Engineer: What is the target?

Analyst: The addiction module toxin RelE, from an unclassified Acidobacteriota bacterium.

Engineer: Its sequence is: MYIGKFTPKAVEDIKGLPKNTRKALKKEFEKTILNNPAGCSDELTEPLAGFRSFHFRDYRVVYRIYEDLNAIAVVGVGKKTNDPTSDVYKRLERLATSGKLADTVLKTLRLFPSP

The starting nanobody is: QVQLQESGGGLVQAGGSLRLSCAASGSTSRIYEMGWYRQAPGKEREFVAGIDIDDDTYYADSVKGRFTISRDNDTVYLQMNSLKPEDTAVYYCAALVTPRPGSLDASLYWGQGTQVTVSS

Here is the predicted structure of the unmutated complex.
């Protein structure tokens, strides 16, 4: 069973969900994603190569698996939309191409206890 | 391939000081985080101190105010003051290394460990 780690933006995404959706997603995450993160999701392509997407209702849970750390880093939770400013994939693609996604993921993995 | 070499361990009396060093060598492009863990016999390995790429430092509560971590390029130092017998352990250097800035490809490396023994 993997340990789930969430970027600050992923935490914000989850807090923004409707209450019942957030509760259902927490259960699904613990039951399905943390037990079989590679088997339950689809691989993404450039510029998000190396990330996986789990489909939950209208939402996508986007994460990367770090086997050496027995962890998954969740980087975003949101919908696929036609508006690139609200589309979860387009948001993450912008962060990836600017290099900011890597820094936040690596700090979220944190070898050290959180302050 | 990255190699971590610890040094500076030894035997010291309680209240004394030691300075540990960890030098990283090999195919390093960017060391994102470096730090120290320790393991006493029969206990789990525990975090001691760490320094990230922005030079922010982190300490376990048990060592705050006594230990100071610092970095010079690819070498990390742990100044250990006011040592207690409870600090007796094998101290391991760890590093999270990326091949280039902006890369998500990260590898975790460990040193071989250096023994610190604090006599009462």

Where is the site?

Analyst: It spans the target's strand residues Arg64 and Tyr66, helical Asp68, Leu69, Ala102, Leu106 and Leu109, and loop residues including Phe51, Arg110, Leu111 and Phe112. Numbering is sequential along each chain, not by an antibody scheme. Every structure and outcome here is computed, with effects judged by comparing predicted interfaces rather than by measurement.

Engineer: Each candidate edits the parent, the best binder so far. The first changes Leu96 to Tyr, Ser103 to Thr and Leu104 to Lys in CDR3. Leu96 touches the target's Leu111, Ser103 grazes Ala102, and Leu104 nestles among Phe51, Arg64, Ala102 and Val105. Does it retain less affinity?

Analyst: Yes, less is predicted, so the parent stays. No reliable pose emerges. Lysine may suit that largely greasy pocket poorly, especially beside an arginine.

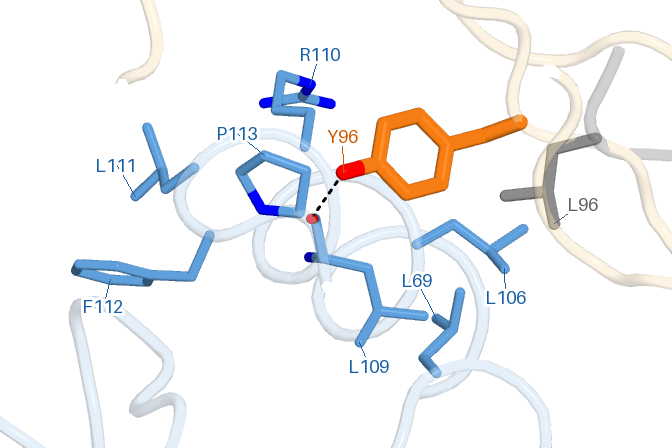
Leu96 to Tyr near the target's Leu109 and Leu111, with the old side chain gray, the new one orange and target residues blue. Here and below, any dashes link polar atoms that lie close in one sampled model; the text follows the consensus of the predictions, so the two can differ.

Engineer: Are Tyr32 to Phe, Gly50 to Leu and Leu104 to Gly worth keeping? Tyr32, in CDR1, hydrogen-bonds to the target's Asp103 backbone, Gly50 brushes Phe112, and Leu104 fills the Phe51 pocket.

Analyst: No, predicted binding declines, and the binder's placement is uncertain. Phenylalanine lacks the hydroxyl, and glycine probably leaves the pocket empty.

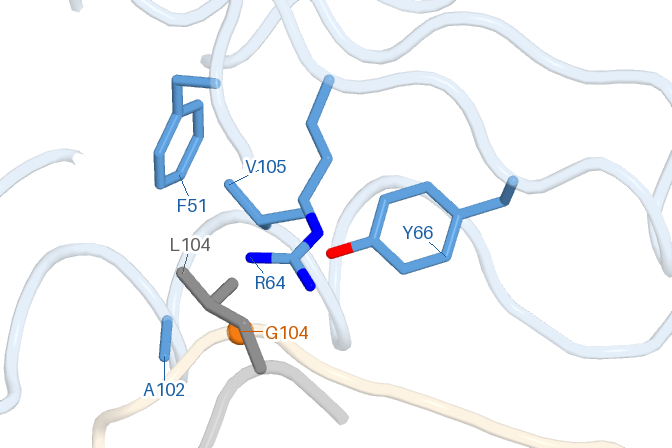
Leu104 to Gly beside the target's Phe51, Arg64 and Tyr66.

Engineer: Would Gly102 to Leu, Asp105 to Ser and Leu108 to Tyr outcompete the parent? Gly102 skims the target's Ala102, Asp105 forms a salt bridge with Arg64, and Leu108 rests on Leu69 and Leu111.

Analyst: No, the candidate is expected to lose, with no trustworthy pose. Removing the charge opposite Arg64 could contribute.

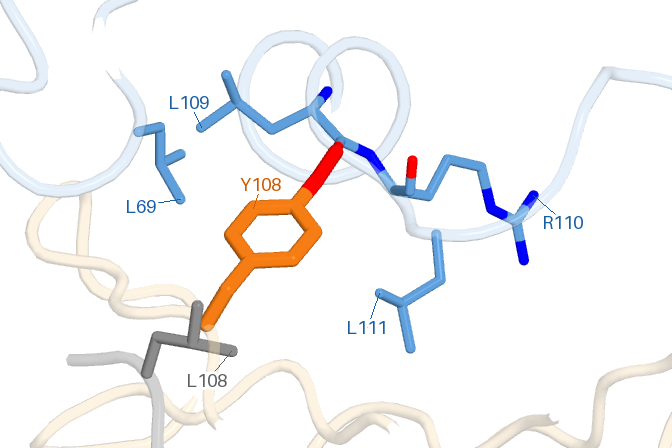
Leu108 to Tyr near the target's Leu69 and Leu111.

Engineer: Take Leu96 to Val, Asp105 to Asn and Ala106 to Pro. The old residues meet the target's Leu111, Arg64 and, faintly, Leu106, respectively. Does affinity fall?

Analyst: Yes, in the prediction, which again settles on no pose. Asparagine cannot make the salt bridge, and proline may distort the loop.

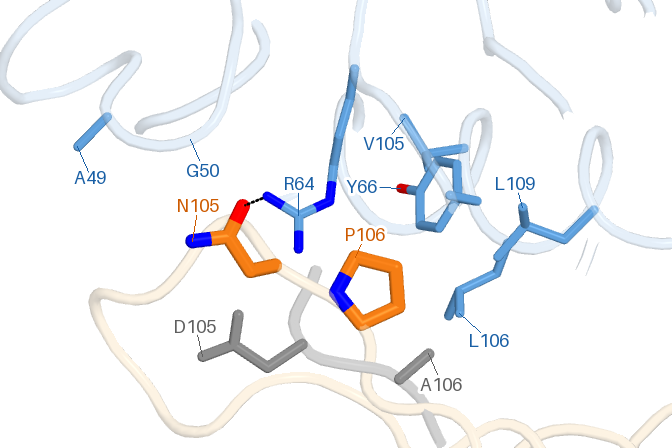
Ala106 to Pro and Asp105 to Asn near the target's Arg64 and Tyr66.

Engineer: What about adopting Ser29 to Phe and Leu104 to Pro? Ser29 has no lasting contact, while Leu104 occupies the pocket and bonds through its backbone to the target's Tyr66.

Analyst: Predicted binding improves, making this the new parent. Pro104 keeps that bond and the pocket contacts except Val105, though the binder's Asp54 loses its salt bridge to Lys107. Phe29 stays off the target. Proline may stiffen CDR3 usefully, but neither edit is isolated.

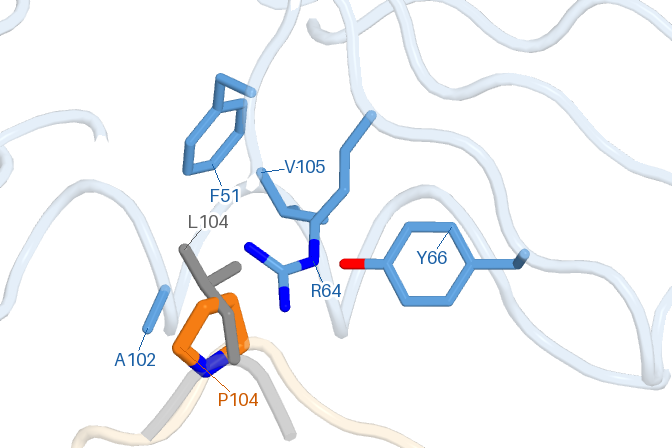
Leu104 to Pro among the target's Phe51, Arg64, Tyr66 and Ala102.

Engineer: Would Gly50 to Asn, Gly102 to Leu and Ala106 to Phe beat that parent? The glycines graze the target's Phe112 and Ala102, and Ala106 now lies against Tyr66.

Analyst: No, they are predicted to lose badly, with no dependable pose. Enlarging these small residues together may crowd the interface.

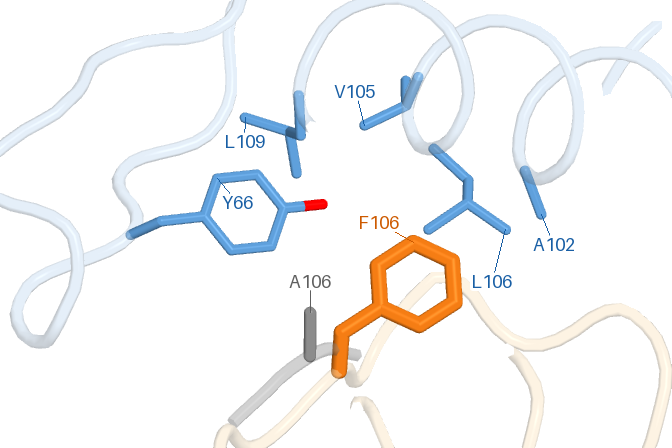
Ala106 to Phe near the target's Tyr66, Leu106 and Leu109.

Engineer: Next come Gly50 to Ser and Tyr58 to Gln in CDR2, plus Thr98 to Val. Gly50 is close to the target's Phe112, Tyr58 hydrogen-bonds to Arg110 and covers Phe112 and Pro115, and Thr98 touches Leu106. Is less affinity retained?

Analyst: No, far more is predicted, and all three edits carry forward. Ser50 reaches Leu111, Gln58 keeps only the Arg110 interaction, and Val98 offers Leu106 a fully nonpolar surface. The binder's Glu33 gains a salt bridge to Arg110. A better grip on Arg110 and Leu111 seems to outweigh lost contact with Phe112.

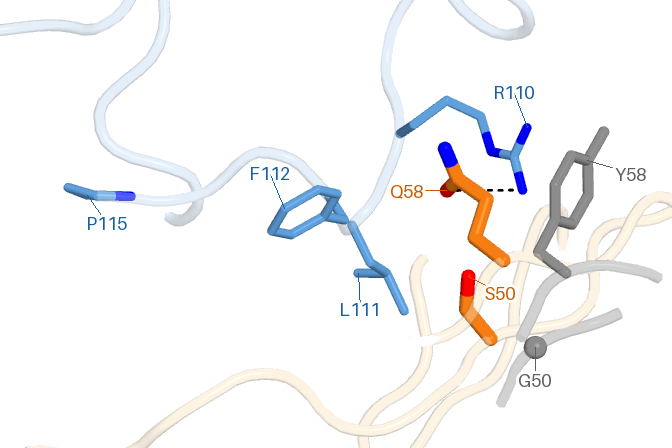
Tyr58 to Gln and Gly50 to Ser beside the target's Arg110, Leu111 and Phe112.

Engineer: Are Ser103 to Arg, Asp105 to Asn and Ser107 to Asp worth adopting? The serines brush the target's Ala102 and Asp68, and Asp105 pairs with Arg64.

Analyst: No, predicted binding drops sharply. Asn105 hydrogen-bonds to Arg64 and Asp107 takes over the salt bridge, while Arg103 makes little contact. The pose shifts and the binder's Asp56 loses Arg110, so relocating the acid may disturb the wider fit.

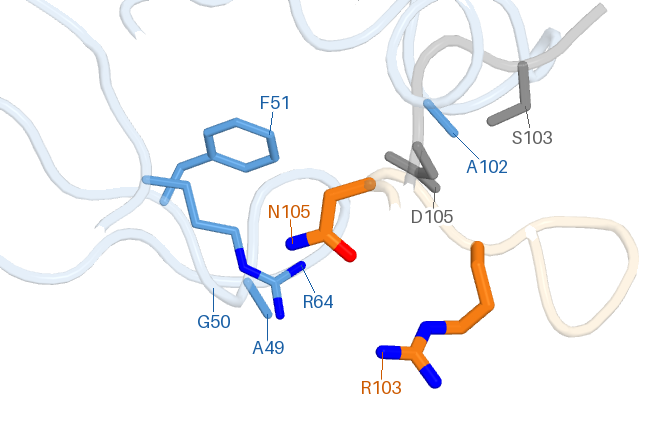
Asp105 to Asn and Ser103 to Arg near the target's Phe51 and Arg64, with the old binder laid onto the new pose.

Engineer: Would Leu96 to Arg, Pro104 to Phe and Ser107 to Arg outcompete the parent? Leu96 now touches the target's Leu109, Pro104 holds the pocket, and Ser107 skims Asp68.

Analyst: No, a heavy loss is expected. Arg96 bonds to the Leu109 backbone and Phe104 adds Leu101, but Arg107 forms no salt bridge. The binder's Asp56 and Asp105 lose theirs, perhaps because added positive charge is unwelcome near the target's arginines.

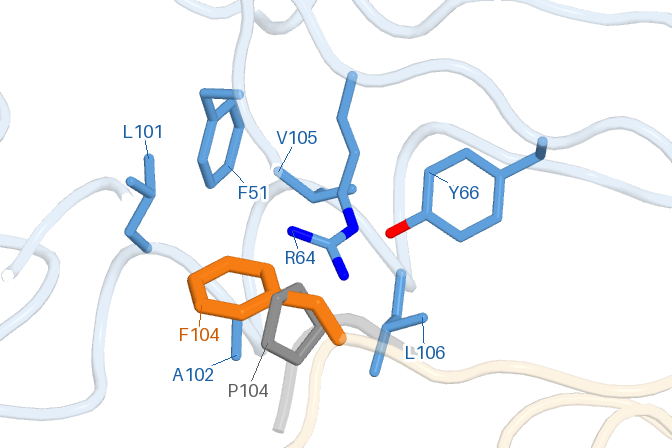
Pro104 to Phe among the target's Phe51, Arg64 and Leu101.

Engineer: Consider Tyr32 to Glu, Asp52 to Ala and Asp55 to Gly. Tyr32 leans on the target's Leu106, Asp52 has a salt bridge to Arg110, and Asp55 makes no stable contact. Does the candidate hold less affinity?

Analyst: No, it is predicted to hold more, and becomes the parent. Glu32 and Ala52 hardly reach their partners, and Gly55 stays clear. The contacts don't explain the gain, though thinning CDR2's clustered acids might ease repulsion.

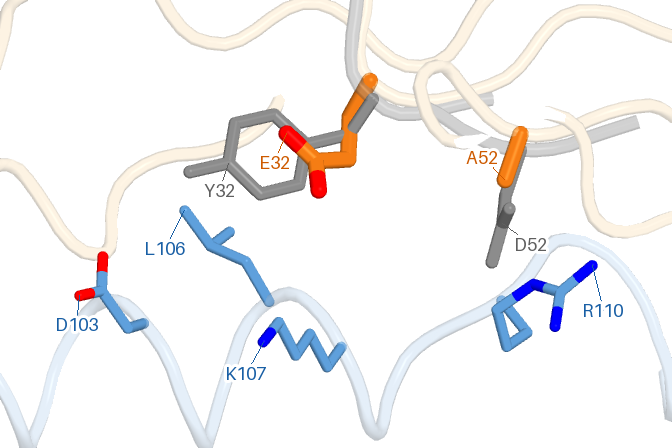
Tyr32 to Glu and Asp52 to Ala near the target's Leu106 and Arg110.

Engineer: Should we keep Arg30 to Tyr, Ala106 to Met and Leu108 to Arg? Arg30 grazes the target's Leu106, Ala106 meets Tyr66, and Leu108 lies on Asp68 and Leu69.

Analyst: No, modelled binding declines steeply. Tyr30 is out of contact, Met106 adds Leu106 and Leu109, and Arg108 sits against Leu69 and Leu111. The binder's Gln58 loses its Arg110 hydrogen bond. A charge among leucines may be costly.

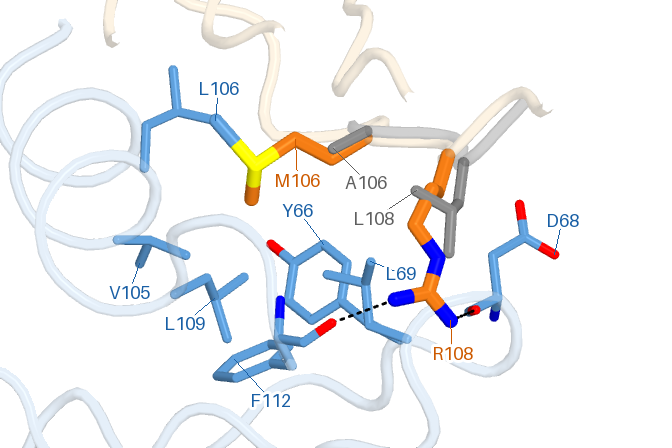
Leu108 to Arg and Ala106 to Met near the target's Tyr66, Asp68 and Leu69.

Engineer: Would Asp56 to Glu, Pro104 to Leu and Leu108 to Asn win out? Asp56 pairs with the target's Arg110, Pro104 sits by Phe51, and Leu108 covers Leu69 and backbone-bonds to Asp68.

Analyst: No, they are predicted to trail by far. Glu56 keeps the salt bridge and Leu104 regains Val105, but Asn108 lets go of Asp68. Its polar side chain probably suits Leu69 poorly, and proline's rigidity is gone.

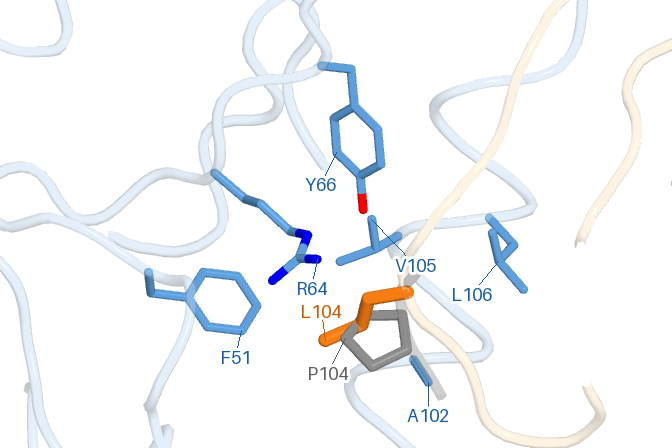
Pro104 to Leu among the target's Phe51, Arg64 and Val105.

Engineer: Now Asp56 to Trp, Gln58 to Tyr and Gly102 to Trp. The first two bond to the target's Arg110, and Gly102 brushes Ala102. Is affinity lower?

Analyst: Yes, much lower by prediction. Trp56 loses contact, Tyr58 touches Arg110 and Phe112 without a hydrogen bond, and Trp102 meets Gly99. The binder's Glu33 also loses its salt bridge. Aromatic contact seems a poor substitute for Arg110's polar partners.

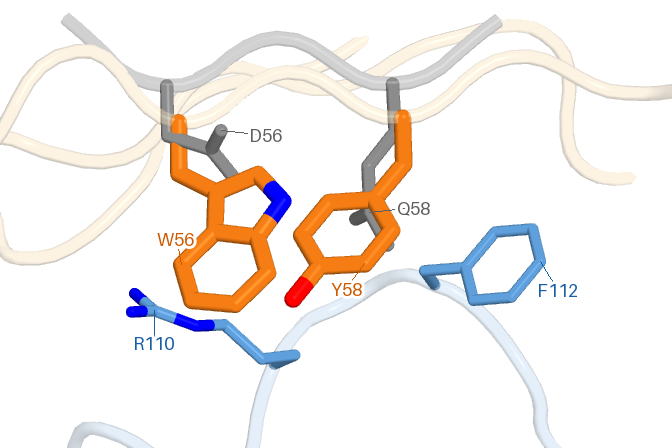
Gln58 to Tyr and Asp56 to Trp near the target's Arg110 and Phe112.

Engineer: Would Arg30 to Lys, Gly35 to Ala and Val98 to Gly be worth having? Arg30 skims the target's Leu106, Gly35 skims Leu111, and Val98 presses on Leu106.

Analyst: No, predicted binding falls greatly, and no convincing pose remains. Glycine likely uncovers Leu106 and loosens CDR3.

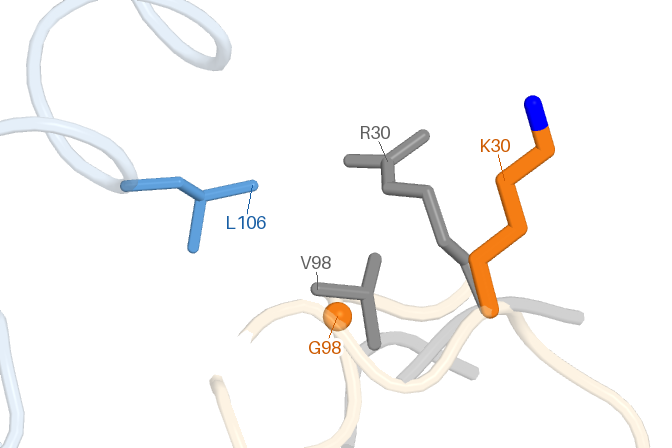
Val98 to Gly and Arg30 to Lys near the target's Leu106, with the variant laid onto the earlier design's pose.

Engineer: Could Ala94 to Val, Gly102 to Phe and Ser107 to Asn outcompete the parent? The old residues only graze the target's Leu111, Ala102 and Asp68, respectively.

Analyst: No, they are expected to lose by a wide margin. Val94 meets Leu111 more fully, while the others remain peripheral. The contacts offer no explanation.

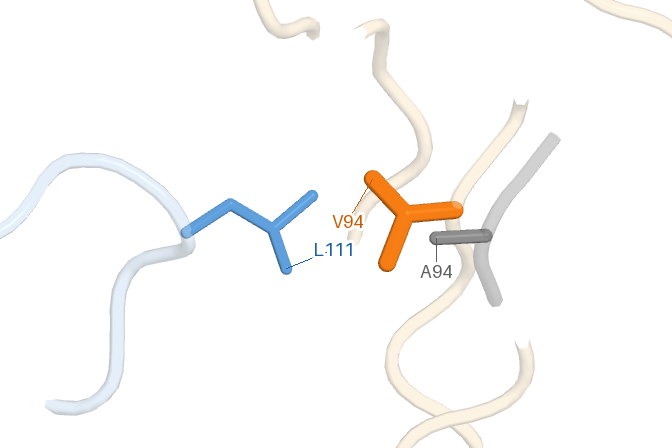
Ala94 to Val beside the target's Leu111.

Engineer: Do Gly35 to Ser, Pro104 to Thr and Leu108 to Ile cost affinity? Gly35 is near the target's Leu111, Pro104 is in its pocket, and Leu108 rests on Asp68 and Leu69.

Analyst: Yes, a great deal is predicted. Ser35 still only brushes Leu111, Thr104 hydrogen-bonds to Arg64, and Ile108 adds Leu111 but drops the backbone bond to Asp68. Arg110 swaps acidic partners, and the binder's Tyr37 and Ser50 release Leu111, suggesting that this loop is seated less well.

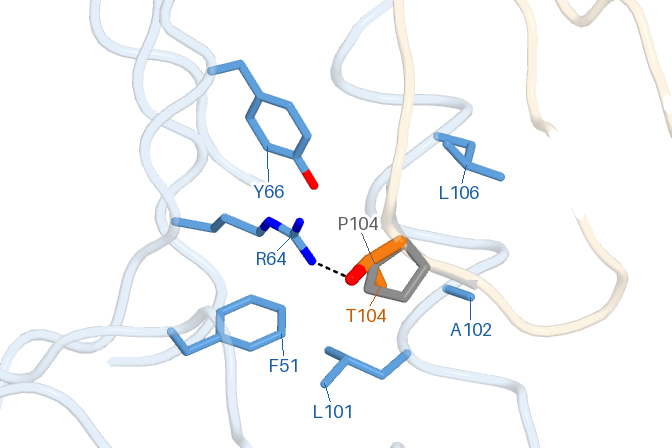
Pro104 to Thr among the target's Phe51, Arg64 and Tyr66.

Engineer: Are Glu33 to Pro, Gln58 to Tyr and Pro104 to Leu worth keeping? Glu33 bonds to the target's Arg110 and the Leu111 backbone, Gln58 to Arg110, and Pro104 to Tyr66.

Analyst: No, computed binding declines severely. Leu104 and Tyr58 broaden their contacts, but Pro33 and Tyr58 merely touch Arg110, and the bond to Leu111 goes. Those missing polar links are a likely cause.

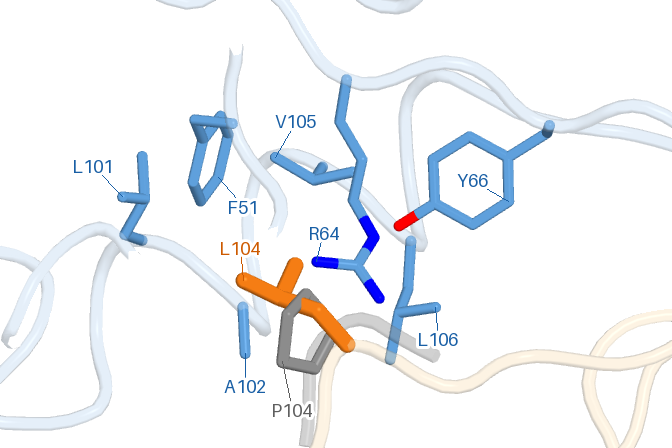
Pro104 to Leu near the target's Arg64, Tyr66 and Val105.

Engineer: Would Gly35 to Tyr, Leu96 to Tyr and Ser107 to Met beat the parent? Gly35 grazes the target's Leu111, Leu96 touches Leu69 and Leu109, and Ser107 grazes Asp68.

Analyst: No, a large loss is predicted, with no credible pose. The tyrosines may overfill the space around Leu111.

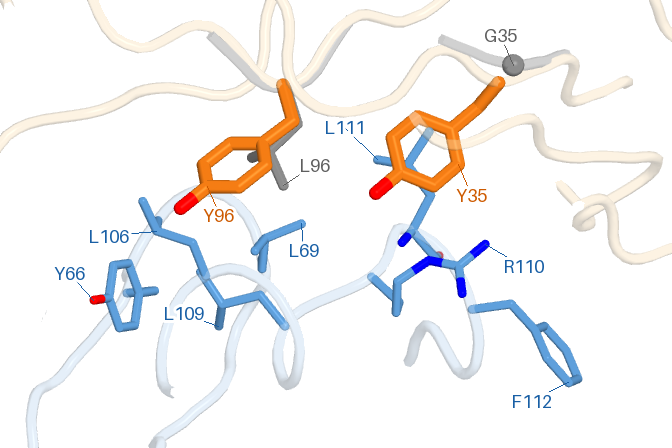
Leu96 to Tyr and Gly35 to Tyr near the target's Leu69, Leu109 and Leu111, with the variant laid onto the earlier design's pose.

Engineer: Which design is best overall?

Analyst: The one carrying Ser29 to Phe, Tyr32 to Glu, Gly50 to Ser, Asp52 to Ala, Asp55 to Gly, Tyr58 to Gln, Thr98 to Val and Leu104 to Pro. It is predicted to bind far better than the start, with a confidently modelled interface: QVQLQESGGGLVQAGGSLRLSCAASGSTFRIEEMGWYRQAPGKEREFVASIAIDGDTQYADSVKGRFTISRDNDTVYLQMNSLKPEDTAVYYCAALVVPRPGSPDASLYWGQGTQVTVSS

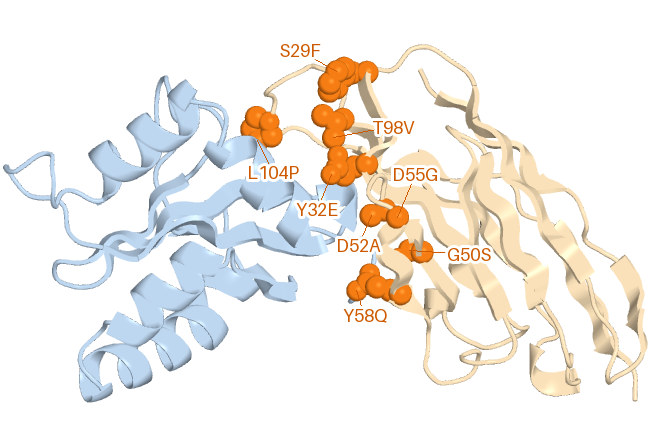
The whole final complex, with the target pale blue, the binder pale orange and side chains that differ from the start as orange spheres.

Engineer: So what does this target want?

Analyst: The predictions favor polar partners for its Arg110, supplied by the binder's Glu33, Asp56 and Gln58. Its Leu111 backbone takes hydrogen bonds from Glu33 and Tyr37, with Phe47 and Ser50 packed alongside. In CDR3, they favor compact Pro104 in the target's Phe51 pocket, acidic Asp105 opposite Arg64, small Ala106 against Tyr66, and aliphatic Leu96, Val98 and Leu108 against the target's leucines.

They disfavor added positive charge in CDR3, stripping Arg110 of polar partners, and bulk at binder positions 35, 102 and 106. Because edits came in groups, each preference is an inference, and extra contacts alone often fail to improve predicted binding.